The target is a hemerythrin-like metal-binding protein.

Target sequence: MALMVWNDKFSVGVKELDDHHKKLVALVNELHDAMKVGKTKEIMDDIIARLTDYTKFHFLAEEKYMVKYSYPQYTQHKLEHDKFTEKVLQFQKDLKDGKFAISMEIMTFLKDWLINHISGSDKKYGPFFNEHGLK

Starting nanobody (both chains are numbered sequentially): QVQLVESGGGLVQAGGSLRLSCAASGYIDGIDFMGWFRQAPGKEREGVAAMNDDLEISLYADSVKGRFTISRDKGKNTVYLQMDSLKPEDTATYYCAALRSRNYYEATYQWGQGTQVTVSS

The two are predicted to dock like this:
Amino acid sequence: MALMVWNDKFSVGVKELDDHHKKLVALVNELHDAMKVGKTKEIMDDIIARLTDYTKFHFLAEEKYMVKYSYPQYTQHKLEHDKFTEKVLQFQKDLKDGKFAISMEIMTFLKDWLINHISGSDKKYGPFFNEHGLK
Amino acid sequence: QVQLVESGGGLVQAGGSLRLSCAASGYIDGIDFMGWFRQAPGKEREGVAAMNDDLEISLYADSVKGRFTISRDKGKNTVYLQMDSLKPEDTATYYCAALRSRNYYEATYQWGQGTQVTVSS
Repeated sequence: MALMVWNDKFSVGVKELDDHHKKLVALVNELHDAMKVGKTKEIMDDIIARLTDYTKFHFLAEEKYMVKYSYPQYTQHKLEHDKFTEKVLQFQKDLKDGKFAISMEIMTFLKDWLINHISGSDKKYGPFFNEHGLK
Repeated sequence: QVQLVESGGGLVQAGGSLRLSCAASGYIDGIDFMGWFRQAPGKEREGVAAMNDDLEISLYADSVKGRFTISRDKGKNTVYLQMDSLKPEDTATYYCAALRSRNYYEATYQWGQGTQVTVSS
């Protein structure tokens, strides 16, 4: 059973960004499934690296549109992105120590952060982007 | 907040078994993982086993894999650690832990008071 199931209520009203969010959900589910079956640390590290890379790509896409259209809450939104990135980099550093608990902490953080960011902060930009012709 | 109460520790001979229990009460919503850590004298606290809320993930330290089994009874909000084939190096204070997200950026542990497990050779 997937940990996170995409629901149309998560849509932000912009197809490109919805597609990014679906991919992020899929990557978190991939990590969950790898933990469920006990995949090796190397496989877990690879999934986390791919998730991190895709998240950076996704954040740049959002921020590009926010700058292009002068989104009023850009600074606050970017702060959330920067805090996520800082946290994930710290997790990756701690993972090299091989600590048992980091896998739990990463999963808990990713699940909770992603759902709340998409459903909260990302939802706020949808009407604004739509007004500027981005759908 | 959540309160975690451990039981089941004791003295056992090498090769023996113990079953630890941890009952959770209070605010249990939002707990993503429950499990066990241990700390031997002079050593850092280390993770032993944990199980997530949907009961699909069981995690074990390499040193206990195949010997320890974690399980949960969601109706009683209780996590168990069945410890078989115990070795003297398993001697430690065992702490129940619950991990939850605090504010989307932080995962925090809630800890029990600990229960002593002593394995004599």

Every structure and outcome below is a computed prediction, unverified by experiment.

Step 1. Will Y104F and Y109T, both in CDR3, let the binder engage the target more strongly?

Result: No, predicted binding is far weaker, and both are dropped. The binder's Tyr104 hydrogen-bonds to target Asn116, and its Tyr109 to target Glu105. Phe lacks the hydroxyl and Thr is much shorter, but the variant has no reliable pose, so the cause remains unclear.

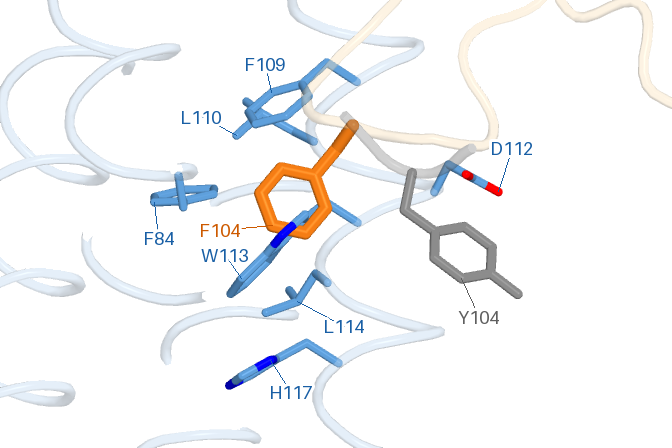
Y104F near target Phe109, Asp112 and Trp113, with the old side chain gray, the new one orange and target residues blue. In every panel, a dashed line is a polar contact in that particular model; the discussion ignores those that don't recur across predictions.

Step 2. Are L59R in CDR2 and Y105L in CDR3 likely to harm binding?

Result: Yes, likely very harmful, and neither is kept. The binder's Leu59 rests against target Met35, Phe100 and Met104, and its Tyr105 against Lys83 and Trp113. The model cannot place the variant with confidence. A charged Arg may suit that hydrophobic patch poorly.

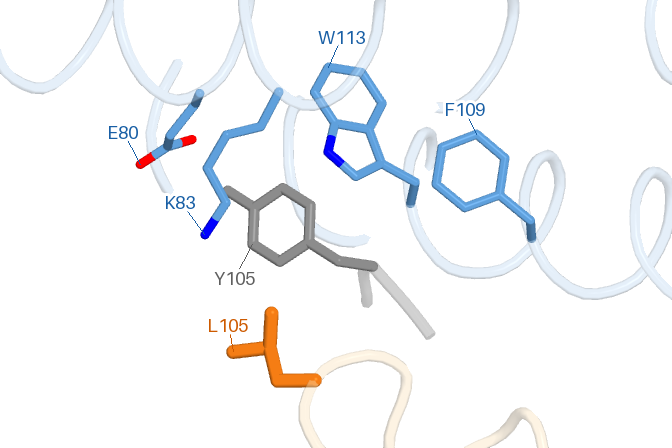
Y105L near target Lys83, Phe109 and Trp113.

Step 3. Do A50G in CDR2 and S101T in CDR3 leave binding better or worse than in the working design?

Result: Neither; predicted binding is about equal, and both are set aside. Without Ala's methyl, the binder's Gly50 only grazes target Phe100. Its Thr101 hydrogen-bonds to target Thr108 where Ser101 bonded to Asp112, perhaps an even trade.

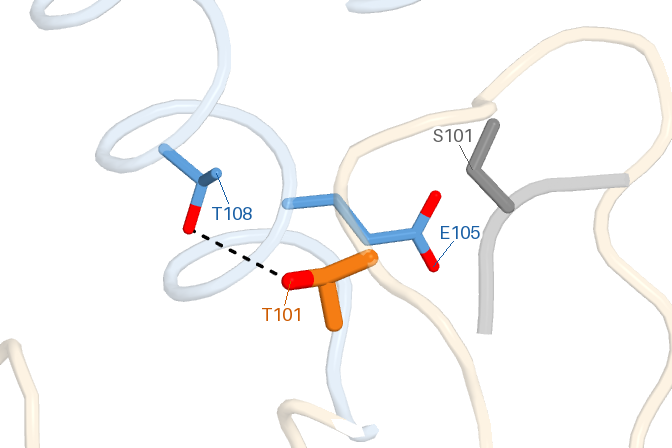
S101T with target Glu105 and Thr108.

Step 4. Would D32S in CDR1, together with Y109G, set this binder back?

Result: No, the prediction is more like standing still, so the working design stays. The binder's Asp32 touched target Thr108, and its Tyr109 touched Met104 and Glu105. Neither replacement keeps a steady contact, which suggests that both original side chains are dispensable here.

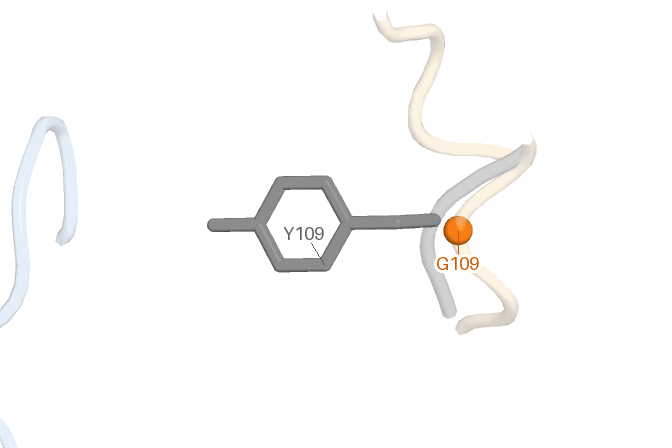
Y109G, with no target residue close enough to draw.

Step 5. What affinity change is expected from E56P and I57A in CDR2?

Result: A large predicted decrease, and both are discarded. The binder's Glu56 forms a salt bridge with target Lys36, while its Ile57 lies against His32, Met35 and Lys36. No dependable pose emerges. Pro removes the charge and constrains the backbone, and Ala offers little packing surface; either could matter.

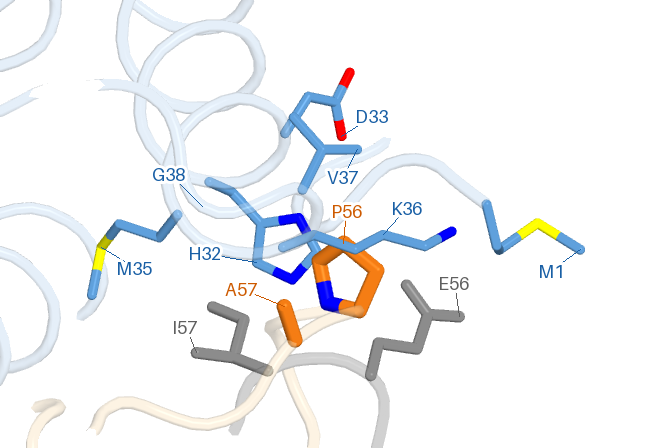
E56P and I57A near target His32, Met35 and Lys36.

Step 6. Will D32N and Y105E strengthen the binder's hold?

Result: No, the modelled hold is about the same, and neither is adopted. The binder's Asn32 touches target Thr108 as Asp did. Its Glu105 gives up the ring's packing on target Lys83 and Trp113 but makes a backbone hydrogen bond to Lys87, which may partly compensate.

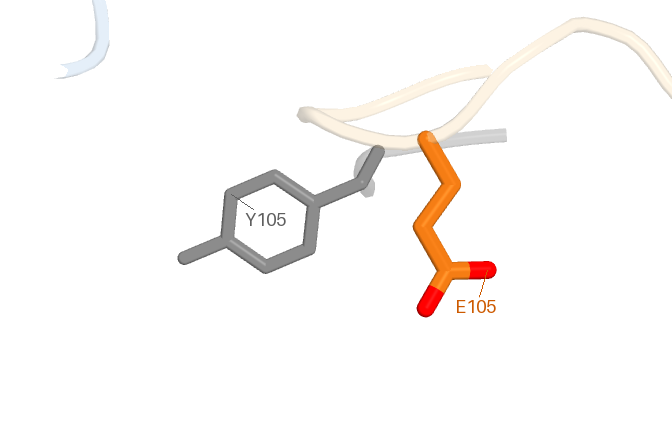
Y105E, with no target residue within drawing range.

Step 7. Are E56D and I57L likely to be harmful to binding?

Result: No, likely beneficial, and both enter the working design. The binder's shorter Asp56 retains the salt bridge to target Lys36, while Leu57 keeps Ile's partners and adds Met107. Nearby, binder Asn52 and Leu55 gain contact with target Thr108. The loop seems to settle more snugly, though neither mutation can be credited alone.

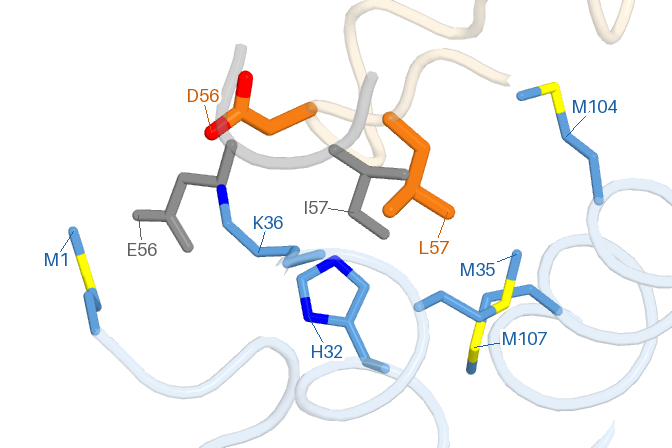
E56D and I57L with target His32, Met35, Lys36 and Met107.

Step 8. Is binding better or worse with M51V and L57Q in CDR2 plus L99H in CDR3?

Result: Neither; computed binding looks about equal, and none is kept. The binder's polar Gln57 leaves Leu's contacts for target Met104 alone. Its Val51 skims target Met104 and its His99 meets Glu105, like their predecessors. New packing by binder Ala50 and Asp56 may offset the losses.

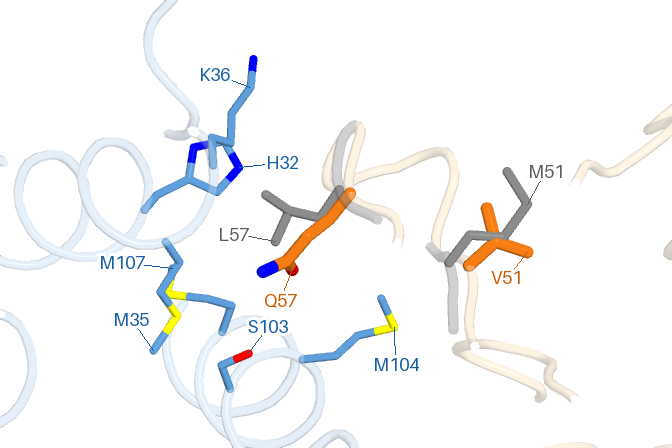
L57Q and M51V near target Met35, Lys36 and Met104.

Step 9. Would A50R, D56E and L99H be a step backward?

Result: Yes, predicted binding worsens sharply, and all are dropped. The model finds no trustworthy pose. His99 was tolerated in step 8 and Glu56 in the starting binder, so suspicion falls on Arg50, a long, charged side chain where a small Ala met target Phe100.

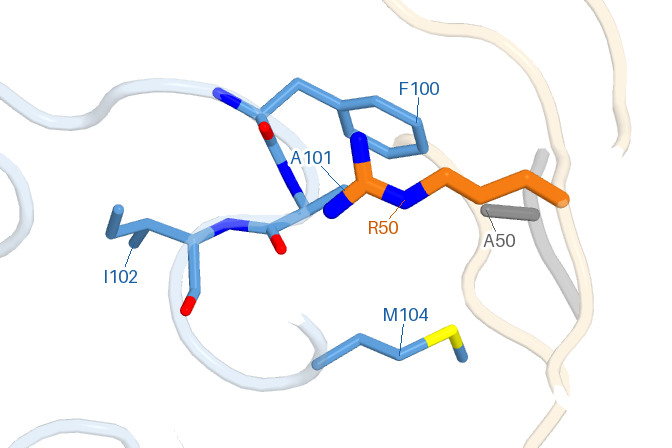
A50R near target Phe100, Ala101 and Met104.

Step 10. What is the expected affinity change for L59F, Y105R and Y109G?

Result: A large decrease is predicted, so the working design stands. The binder's Arg105 leaves target Lys83, Phe109 and Trp113 for a salt bridge with Asp94. Its bulkier Phe59 shifts onto target Phe100 and Ser103 while keeping Met104, and Gly109 loses the bond to Glu105. The new bridge apparently cannot make up for the combined disruption.

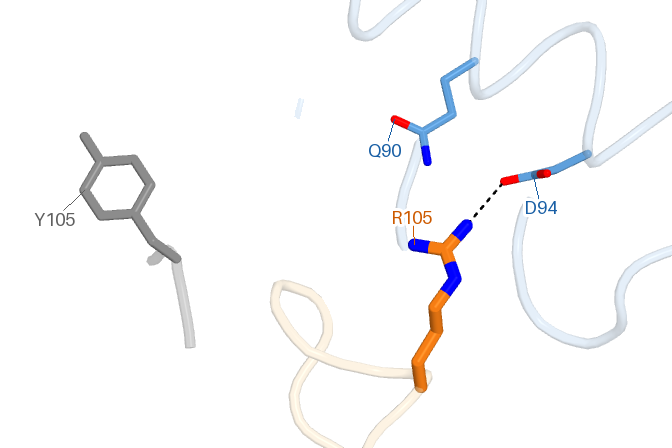
Y105R with target Gln90 and Asp94.

Step 11. Will L55P in CDR2, with L99S and Y105F, let the binder engage more strongly?

Result: No, far less strongly in the model, and the set is rejected. The binder's Leu55 nestles against target Leu3, Met107 and Thr108, with a backbone hydrogen bond to His32. Pro could distort that backbone, and Ser99 offers less surface to target Glu105. With the pose uncertain, the share of each mutation, Y105F included, is unknown.

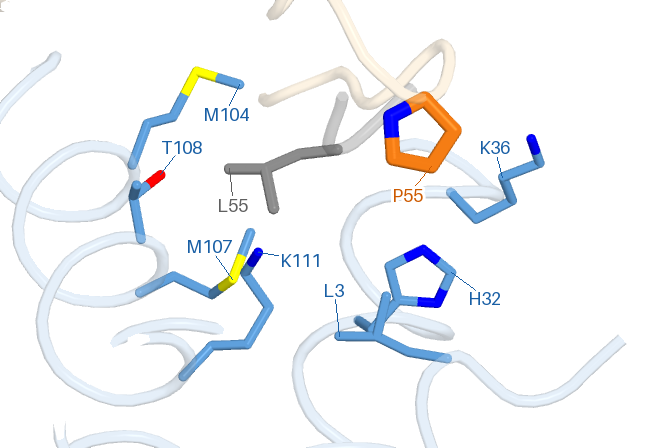
L55P with target Leu3, His32, Met107 and Thr108.

Step 12. Are D56E and S58T, both in CDR2, likely to harm binding?

Result: Yes, likely harmful, and both are left out. The binder's Glu56 still pairs with target Lys36, but Thr58 loses Ser's faint touch on Met104, and binder Phe33 parts from target Ala101 and Glu105. The extra length or branching may shift neighbouring residues.

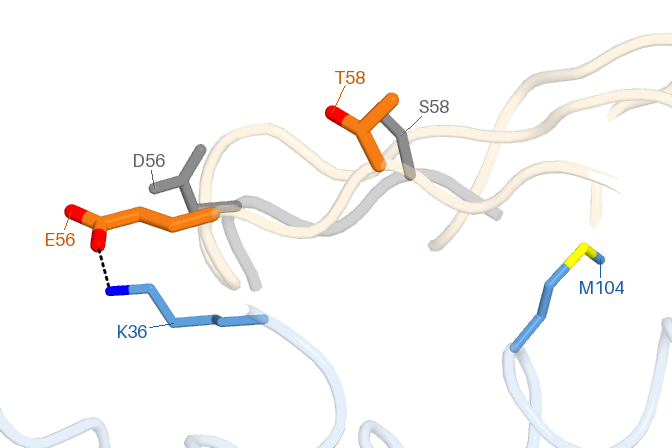
D56E and S58T with target Lys36 and Met104.

Step 13. Do N52S in CDR2, L99Y and Y105F leave binding better or worse?

Result: Better, by prediction, and all three are carried forward. The binder's Phe105 loses Tyr's hydrogen bonds but packs against target Lys83, Lys87, Phe109 and Trp113, a setting that plausibly suits a nonpolar ring. Its Tyr99 stays against target Glu105, while Ser52 gives up a hydrogen bond to Thr108. Their separate contributions are unresolved.

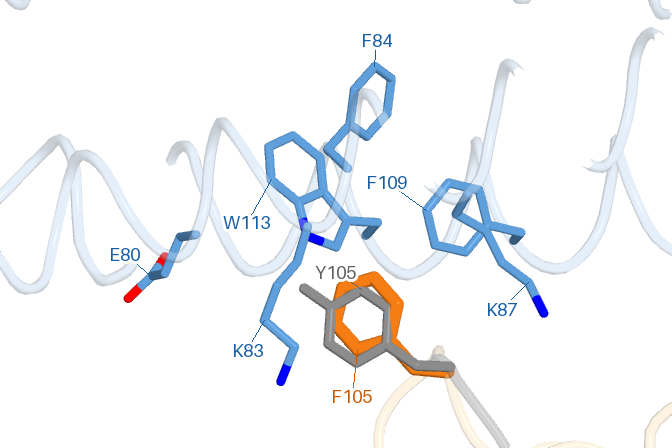
Y105F with target Lys83, Lys87, Phe109 and Trp113.

Step 14. Would D32R, with A107T in CDR3, move the binder backward?

Result: No, it is a predicted step forward, and both join the working design. The binder's Asp32 sat near the like charge of target Asp112; Arg32 forms a salt bridge there and still touches Thr108. Binder Thr107 merely brushes target Lys87, so the charge reversal is the likelier cause, though it is not tested alone.

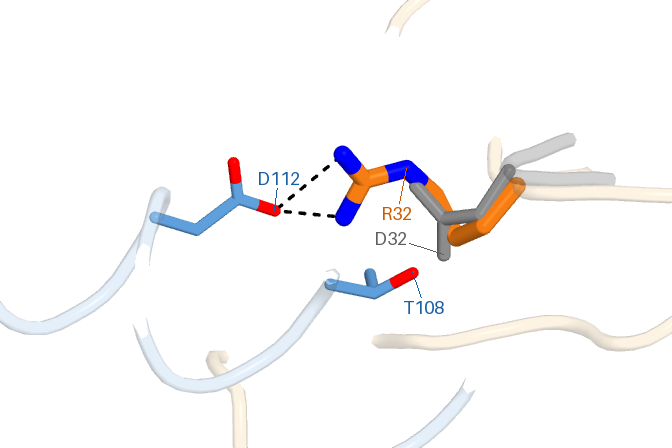
D32R with target Thr108 and Asp112.

Step 15. What affinity change is expected from L55I and L59I?

Result: None to speak of in the prediction, so both leucines stay. The binder's Ile55 trades target Thr108 for Met104 and preserves the backbone bond to His32, while its Ile59 adds target Phe100. Both sites seem to accept either aliphatic shape.

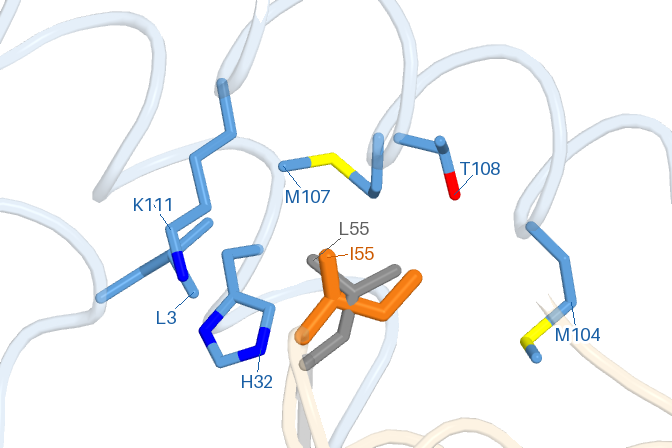
L55I with target Leu3, His32, Met104 and Met107.

Step 16. Will L57Y and Y104N let the binder engage the target more strongly?

Result: No, about as strongly in the model, and neither is kept. The binder's Tyr57 retains Leu's packing and adds hydrogen bonds to target Ser103 and the Met104 backbone. Its Asn104 stays against target Phe109, Asp112 and Trp113 but loses Asn116. A gain and a loss may be cancelling.

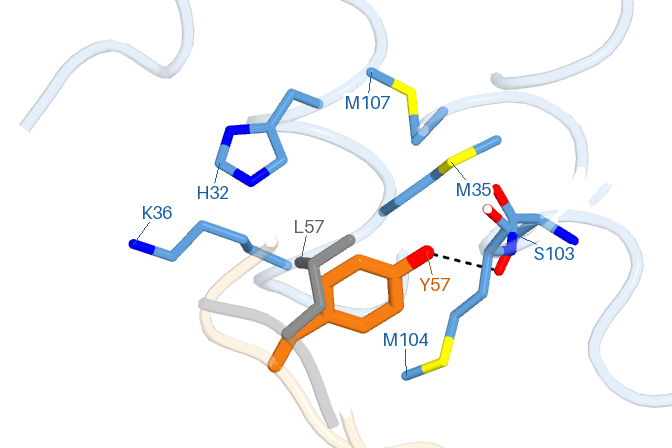
L57Y with target His32, Met35, Ser103 and Met104.

The best design comes from step 14 and carries D32R, N52S, E56D, I57L, L99Y, Y105F and A107T. It is predicted to bind far better than the starting nanobody, with a confidently modelled interface.

Final sequence: QVQLVESGGGLVQAGGSLRLSCAASGYIDGIRFMGWFRQAPGKEREGVAAMSDDLDLSLYADSVKGRFTISRDKGKNTVYLQMDSLKPEDTATYYCAAYRSRNYFETTYQWGQGTQVTVSS

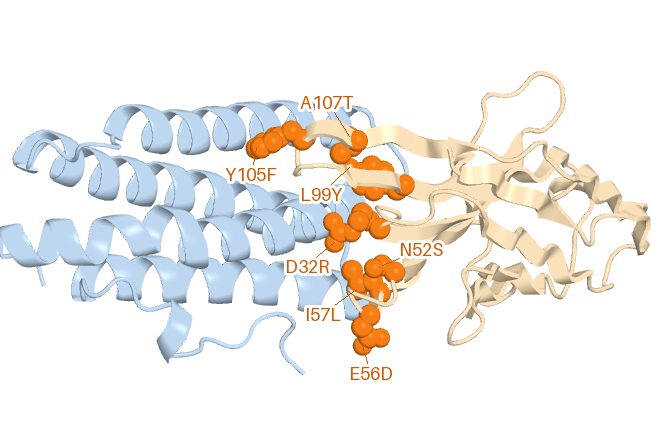
The whole final complex, with the target pale blue, the binder pale orange and side chains that differ from the start as orange spheres.

For this target, the predictions favor hydrophobic packing flanked by complementary charges. In the binder's CDR2, that means Leu or Ile at 55 and 59, facing target Leu3, Met107 and Met104, and Leu at 57 against His32, Met35 and Lys36. Binder Phe33 and Phe37 cover the stretch around target Phe100 and Met104. The preferred charges are Asp at binder position 56 for target Lys36 and Arg at 32 for target Asp112.

In CDR3, the predictions favor binder Tyr104 and Phe105 against target Phe109 and Trp113, with Tyr99 beside target Glu105. Binder Tyr109 also meets Glu105 but appears less essential.

They argue against Arg at binder positions 50, 59 or 105, Pro at 55 or 56, and perhaps Phe at 59. Each appears only alongside other mutations, so these warnings are inferences.